# A minibinder on the surface of adenosylcobinamide kinase

The surface this minibinder covered on adenosylcobinamide kinase from Lachnospiraceae was a patchwork of loops and helices, with aromatic side chains lying among charged ones. The 85-residue binder laid its second helix across that patch, while its first and third helices reached the margins. Every structure and effect described here was computed, and none came from a binding experiment.

Target sequence: MIVFVLGIPDSGKSSKAEEIAVRLAGDGRKIYIATMIPFGEEGKKRVEKHRKLRAGKGFETIECPVKIQSLIEDFSVYSDNSTKTENMSGIHPQSQDTCLLECMSNLVGNEMHSDDNSKLSDDEFVKYITQSVKAFGKSVKNLVIVSNSFSLEGEGYDEDTKRYTRLIDLVNNDLKKYADEVYEFLDERWTHN

Starting binder sequence: MEELFEEIKKLLEKGEEITKKSVIDAKLALDYTIIRILKLIRDIEKIEKKDLKSGKITKQESKNILQAIENIYEKMHILEEEMKQ

Backbone model:
Amino acid sequence: MIVFVLGIPDSGKSSKAEEIAVRLAGDGRKIYIATMIPFGEEGKKRVEKHRKLRAGKGFETIECPVKIQSLIEDFSVYSDNSTKTENMSGIHPQSQDTCLLECMSNLVGNEMHSDDNSKLSDDEFVKYITQSVKAFGKSVKNLVIVSNSFSLEGEGYDEDTKRYTRLIDLVNNDLKKYADEVYEFLDERWTHN
Amino acid sequence: MEELFEEIKKLLEKGEEITKKSVIDAKLALDYTIIRILKLIRDIEKIEKKDLKSGKITKQESKNILQAIENIYEKMHILEEEMKQ
Repeated sequence: MIVFVLGIPDSGKSSKAEEIAVRLAGDGRKIYIATMIPFGEEGKKRVEKHRKLRAGKGFETIECPVKIQSLIEDFSVYSDNSTKTENMSGIHPQSQDTCLLECMSNLVGNEMHSDDNSKLSDDEFVKYITQSVKAFGKSVKNLVIVSNSFSLEGEGYDEDTKRYTRLIDLVNNDLKKYADEVYEFLDERWTHN
Repeated sequence: MEELFEEIKKLLEKGEEITKKSVIDAKLALDYTIIRILKLIRDIEKIEKKDLKSGKITKQESKNILQAIENIYEKMHILEEEMKQ
């Protein structure tokens, strides 16, 4: 099952997505996939704190700032024996697992600055991101995807930032149509389709 | 290298302007600005390692570069705290 959770900052979308993942997993394994890149000692402390809080809810945590498709067992690890950063935990999602991907906004931003993607058009980039997430979602029992909604209009932002917000919007619209269930925070409440 | 540090300085100034905007758009834009800075830091680290190995910079110069990176991390954390207010 693919679930898409979309909300503004501070909507409680992280807690909402965690609740959905716990419900979908039942007694099965739950994996939290972090896309944010931590920095400095303060960043490391925040990551460890959140890992412990999520472990208290039964989540195992892996970090995957780019190339979400690399988490697919058959696709991934045998091609690069040097991927020790992505596999520090030694955890790989499997077909019975429930995964929580948080969040698409960080994944999009990170992937825009991958050398592999530097020459992609907007359409090619959106297709790459969405196909990667869809392929990963097919390789596990359940995938809960978290993304940001926003009241767009990049006033006073440079062209690179405007492209970022445009690409997120296109990715969100594609995944919203693809997902089996969509939870969206609108007008100060959660809606479910 | 100096060009990369100058670009980071400009992005930090842009981040400060962002913290004064609407929370919804501003949070997303700041997160992206941080991602842009982190990419530049990775580029700086690659140059630093190459130049240290080749002897183009001294160990003290390498230490100063790494300290400058740590100072940038601190500024980015300050921006994140400003966004919460």

Each design carried one replacement and was compared with the baseline, meaning the best design up to that point.

## The third helix and the target's Phe39 loop

Replacing binder His77 with Asn was predicted to be deleterious. The histidine had rested against target Phe39 and Glu42 and hydrogen-bonded to the Phe39 backbone. Asparagine kept both neighbours but bonded to target Arg46 instead. Binder Glu81 lost its salt bridge to that arginine, while binder Glu80 gained contact with Phe39. The rearranged polar network may have been less favorable, and His77 stayed.

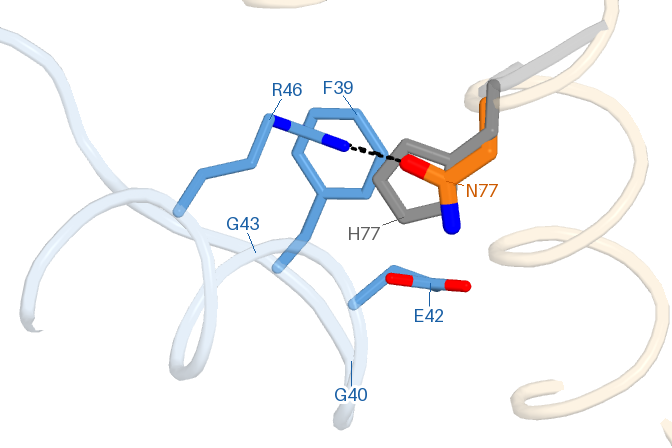
Binder His77 to Asn, with the old side chain in gray, the new one in orange, and target residues including Phe39, Glu42 and Arg46 in blue. Throughout, dashed lines are the polar contacts of just the one model drawn; only those that persist from model to model count as bonds in the text.

One turn along the helix, Glu80 to Leu ranked about level with the baseline. A salt bridge to target Arg46 gave way to nonpolar contact with target Phe39, plausibly an even trade. The replacement was not kept.

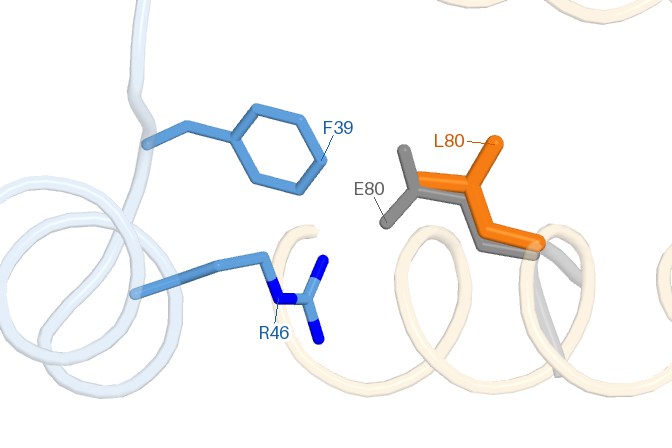
Binder Glu80 to Leu, beside target Phe39 and Arg46.

## The first helix and the following loop

Predicted binding was stronger with Lys14 to Ser, in the binder's first helix. Lysine had formed a salt bridge with target Asp158, whereas serine made no lasting contact with the target, so the contacts did not explain the gain. Exposed salt bridges often contribute little, since their charges are already well solvated by water. This design became the baseline.

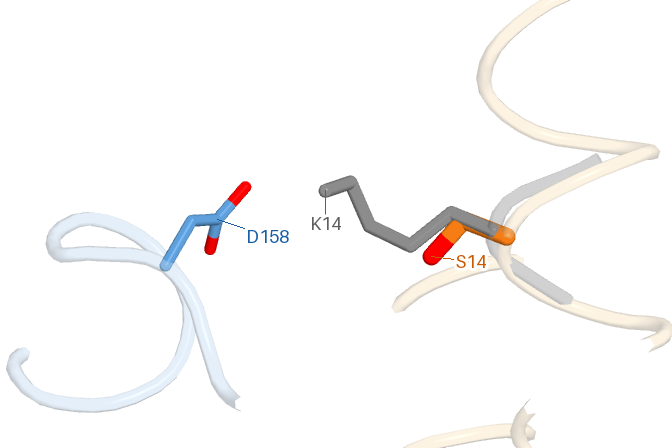
Binder Lys14 to Ser, with target Asp158.

Ser22 to Thr, in the binder's loop, was predicted to be neutral. Neither side chain engaged the target consistently, and although binder Asp25 lost its close fit against target Leu152, there was no evident cost. Ser22 remained.

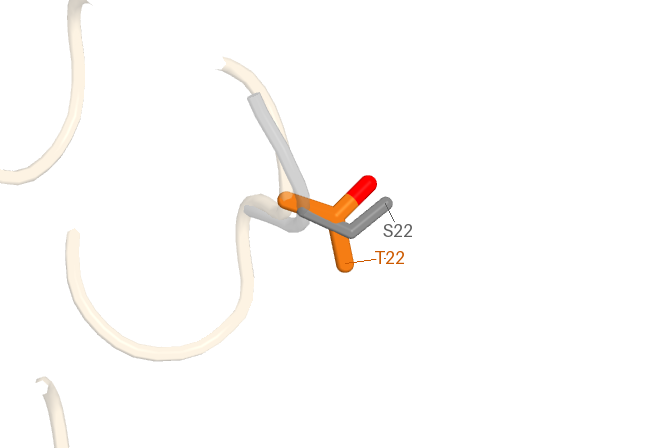
Binder Ser22 to Thr, with no target residue near enough to be drawn.

## The start of the second helix

The design with binder Asp25 to Val ranked far worse. Aspartate had lain against target Leu152 and hydrogen-bonded to its backbone. Valine, whose side chain cannot make such a bond, leaned on target Tyr157 instead, and binder Leu28 lost touch with target Ile168. New polar links, from binder Lys27 to target Asp10 and from binder His77 to target Gly43, did not compensate. Asp25 probably served as a polar anchor on the target loop, and it was retained.

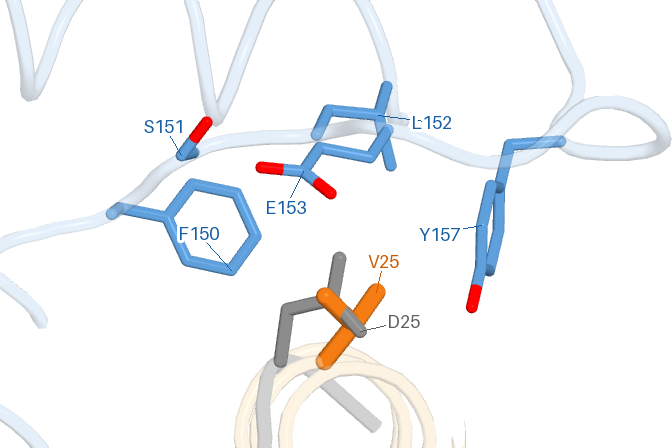
Binder Asp25 to Val, near target Phe150, Ser151, Leu152 and Tyr157.

Shortening binder Leu28 to Val was expected to hurt. Leucine had reached target Asn148, Phe150, Tyr164 and Ile168, but valine reached only Phe150, which binder Ile24 now also touched. The smaller side chain likely underfilled this largely hydrophobic hollow, and valine is also less suited to a helix. The baseline kept its leucine.

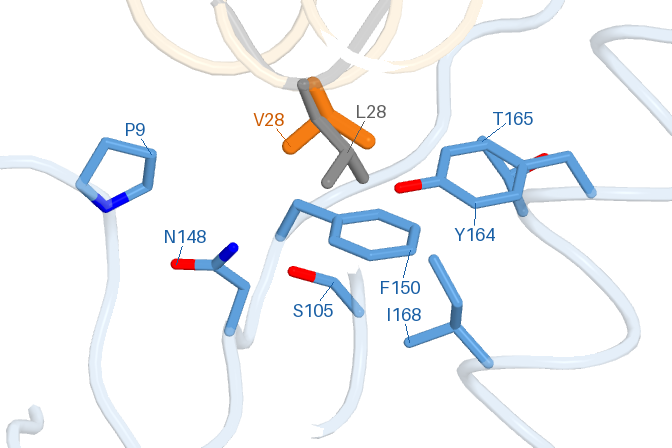
Binder Leu28 to Val, among target residues including Asn148, Phe150, Tyr164 and Ile168.

Next door, binder Lys27 to Pro was predicted to be beneficial. Both residues sat against target Pro9, and binder Asp25 gained contact with target Phe150. Proline is often tolerated in the first turn of a helix, where its ring may have stiffened the backbone while offering a compact nonpolar face to the target. Pro27 joined Ser14 in the baseline.

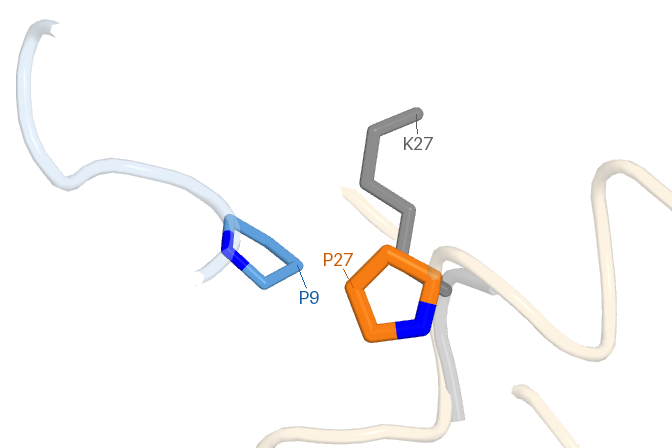
Binder Lys27 to Pro, next to target Pro9.

## The rings on the second and third helices

Binder His77 to Gln left predicted binding essentially unchanged and was not adopted. Glutamine stayed against target Phe39 but gave up the backbone hydrogen bond and the contact with target Glu42. Farther away, binder Leu28 exchanged target Tyr164 and Ile168 for Pro9. Since glutamine lost the same hydrogen bond as asparagine without a penalty, that loss alone seemed unlikely to explain the earlier result.

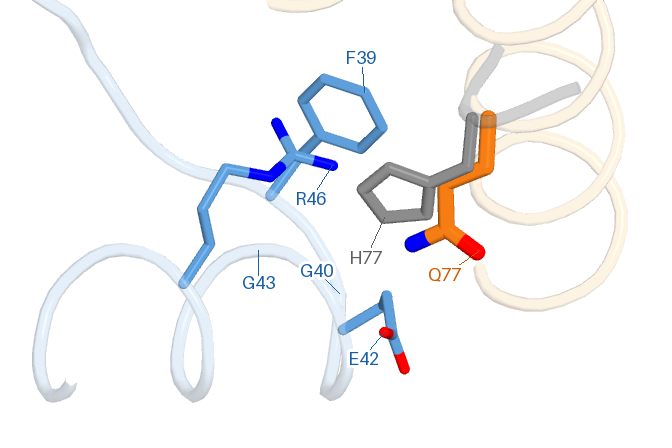
Binder His77 to Gln, with target Phe39, Glu42 and Arg46 among the residues shown.

Predicted binding was far weaker with Tyr32 to Arg, in the binder's second helix. Tyrosine had nestled among target Gly109, Met112, His113, Asp160, Thr161 and Tyr164, hydrogen-bonding to His113 and Asp160. Arginine kept the His113 bond, formed a salt bridge with Asp160 and bonded to the Gly109 backbone, but lost the snug fit against Gly109, Asp160 and Thr161. Binder Asp25 also shifted from target Phe150 to Tyr157. A flexible, charged chain apparently could not stand in for the flat ring, so Tyr32 stayed.

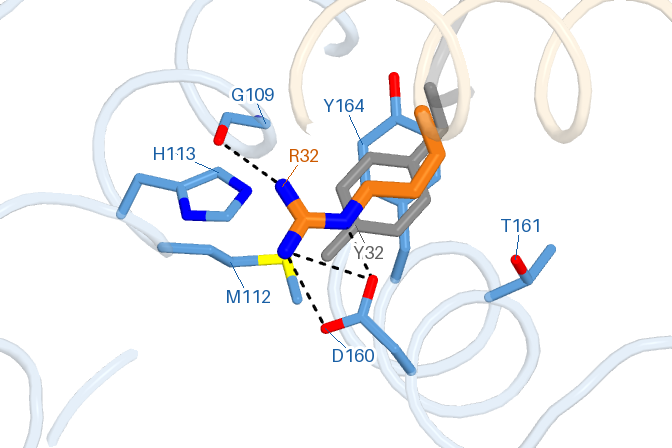
Binder Tyr32 to Arg, surrounded by target Gly109, Met112, His113, Asp160, Thr161 and Tyr164.

On the binder's third helix, Tyr73 to Val ranked about the same as the baseline. Valine lost tyrosine's contact with target Gly40 but still met Phe39, and binder Leu28 again moved from target Tyr164 and Ile168 to Pro9. A small nonpolar group seemed sufficient here, though the replacement was not carried forward.

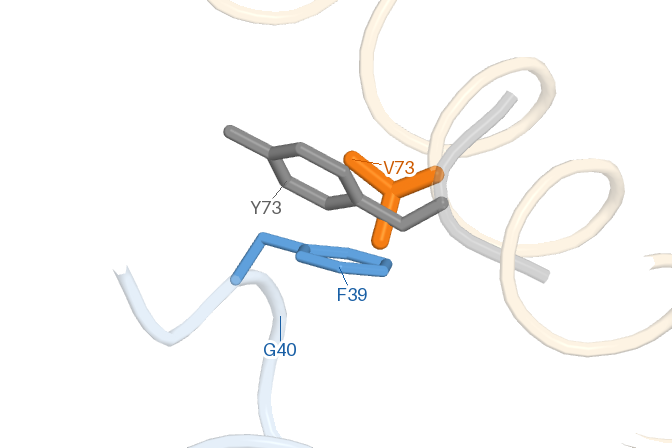
Binder Tyr73 to Val, beside target Phe39 and Gly40.

## Along the second helix

Binder Arg42 to Val was expected to make little difference. Arginine had only grazed target Ile37 and His113, and valine had no persistent partner, so there was probably little to lose. Binder Asp25 picked up target Tyr157, while binder Leu28 let go of target Tyr164 and Ile168. The baseline was unchanged.

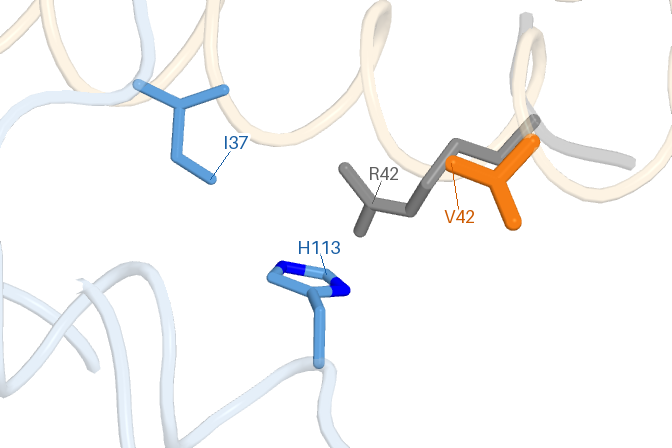
Binder Arg42 to Val, near target Ile37 and His113.

The design with binder Ala29 to Ile ranked better. Alanine had touched only target Tyr157, whereas isoleucine spanned Tyr157 and Thr161, suggesting that it filled spare room. Around it, binder Asp25 gained a hydrogen bond to target Ser151, and binder Ile35 met target Asn110. Binder Leu28 traded target Tyr164 and Ile168 for Pro9, and binder Lys21 came away from Tyr157. Ile29 entered the baseline alongside Ser14 and Pro27.

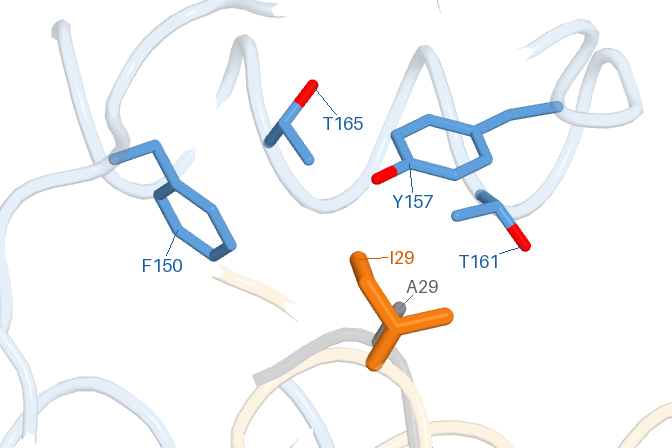
Binder Ala29 to Ile, with target Phe150, Tyr157, Thr161 and Thr165.

On this new baseline, binder Tyr32 to Arg was again predicted to be strongly deleterious. Arginine made the same exchange as before, gaining polar links to target Gly109 and Asp160 at the expense of the ring's close fit. Binder Ile35 also lost target Asn110, and binder Arg36 lost its hydrogen bond to target Thr161. The repeat suggested that the preference belonged to the pocket itself, and tyrosine was kept.

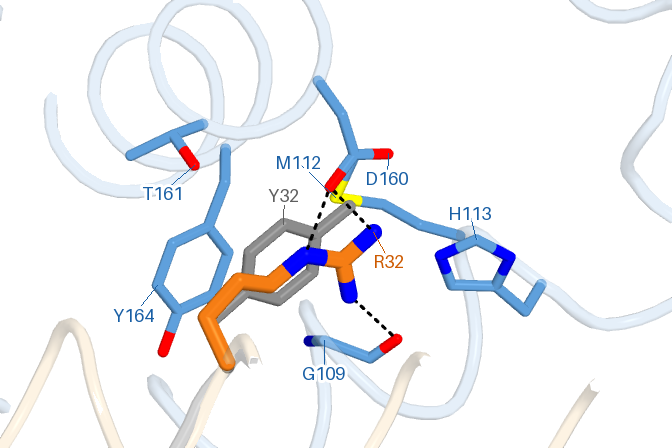
Binder Tyr32 to Arg, among target residues including His113, Asp160 and Tyr164.

## The lysines near the target's acidic residues

Lys21 to Leu, in the binder's loop, was predicted to be neutral. By this stage the lysine only brushed target Glu155, and leucine found no stable contact. The distant salt bridge between binder Glu81 and target Arg46 disappeared without apparent cost. Lys21 stayed.

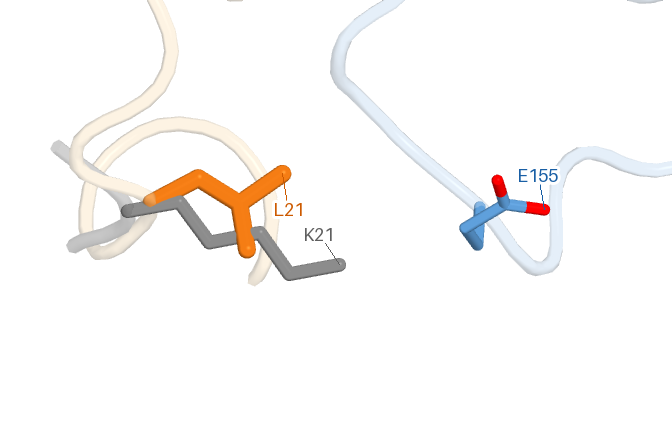
Binder Lys21 to Leu, with target Glu155.

Predicted binding also held steady with Lys39 to Phe, in the binder's second helix. Lysine had rested on target His113 and formed a salt bridge with Asp115. Phenylalanine kept His113 and added target Ile37 and Asn110, while binder Arg42 took over the pairing with Asp115. That handover may have helped balance the exchange, and the replacement was not kept.

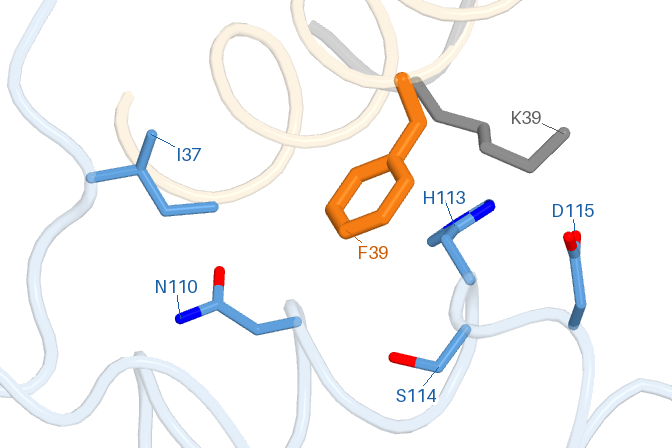
Binder Lys39 to Phe, near target Ile37, Asn110, His113 and Asp115.

## The interface as a whole

The best design combined Lys14 to Ser, Lys27 to Pro and Ala29 to Ile. It ranked far better than the start, and its interface was predicted with confidence.

Final binder sequence: MEELFEEIKKLLESGEEITKKSVIDAPLILDYTIIRILKLIRDIEKIEKKDLKSGKITKQESKNILQAIENIYEKMHILEEEMKQ

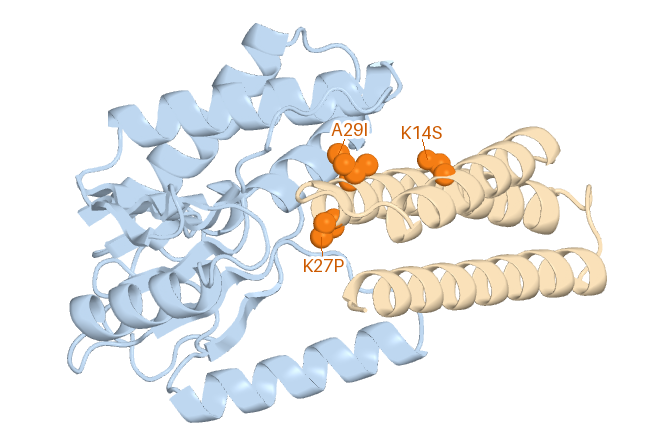
The final complex, with the target in pale blue, the binder in pale orange, and binder Ser14, Pro27 and Ile29 as orange spheres.

The predictions favored an interface carried by the binder's second helix. Its key residues were Tyr32, a hydrogen-bonding ring between target His113 and Asp160; Asp25, a polar anchor on the target loop around Ser151; and Leu28, a hydrophobic side chain long enough to reach target Asn148 as well as Phe150. They also favored the nonpolar bulk of Ile29 against target Tyr157 and Thr161, a rigid Pro27 beside target Pro9, and serine over lysine at binder position 14.

Binder positions 21, 22, 39, 42, 73 and 80 each tolerated the one alternative tried, and position 77, beside target Phe39, accepted histidine or glutamine. The replacements to avoid, according to the predictions, were asparagine at 77, valine at 28 and, above all, valine at 25 or arginine at 32, where new salt bridges did not make up for the original fit.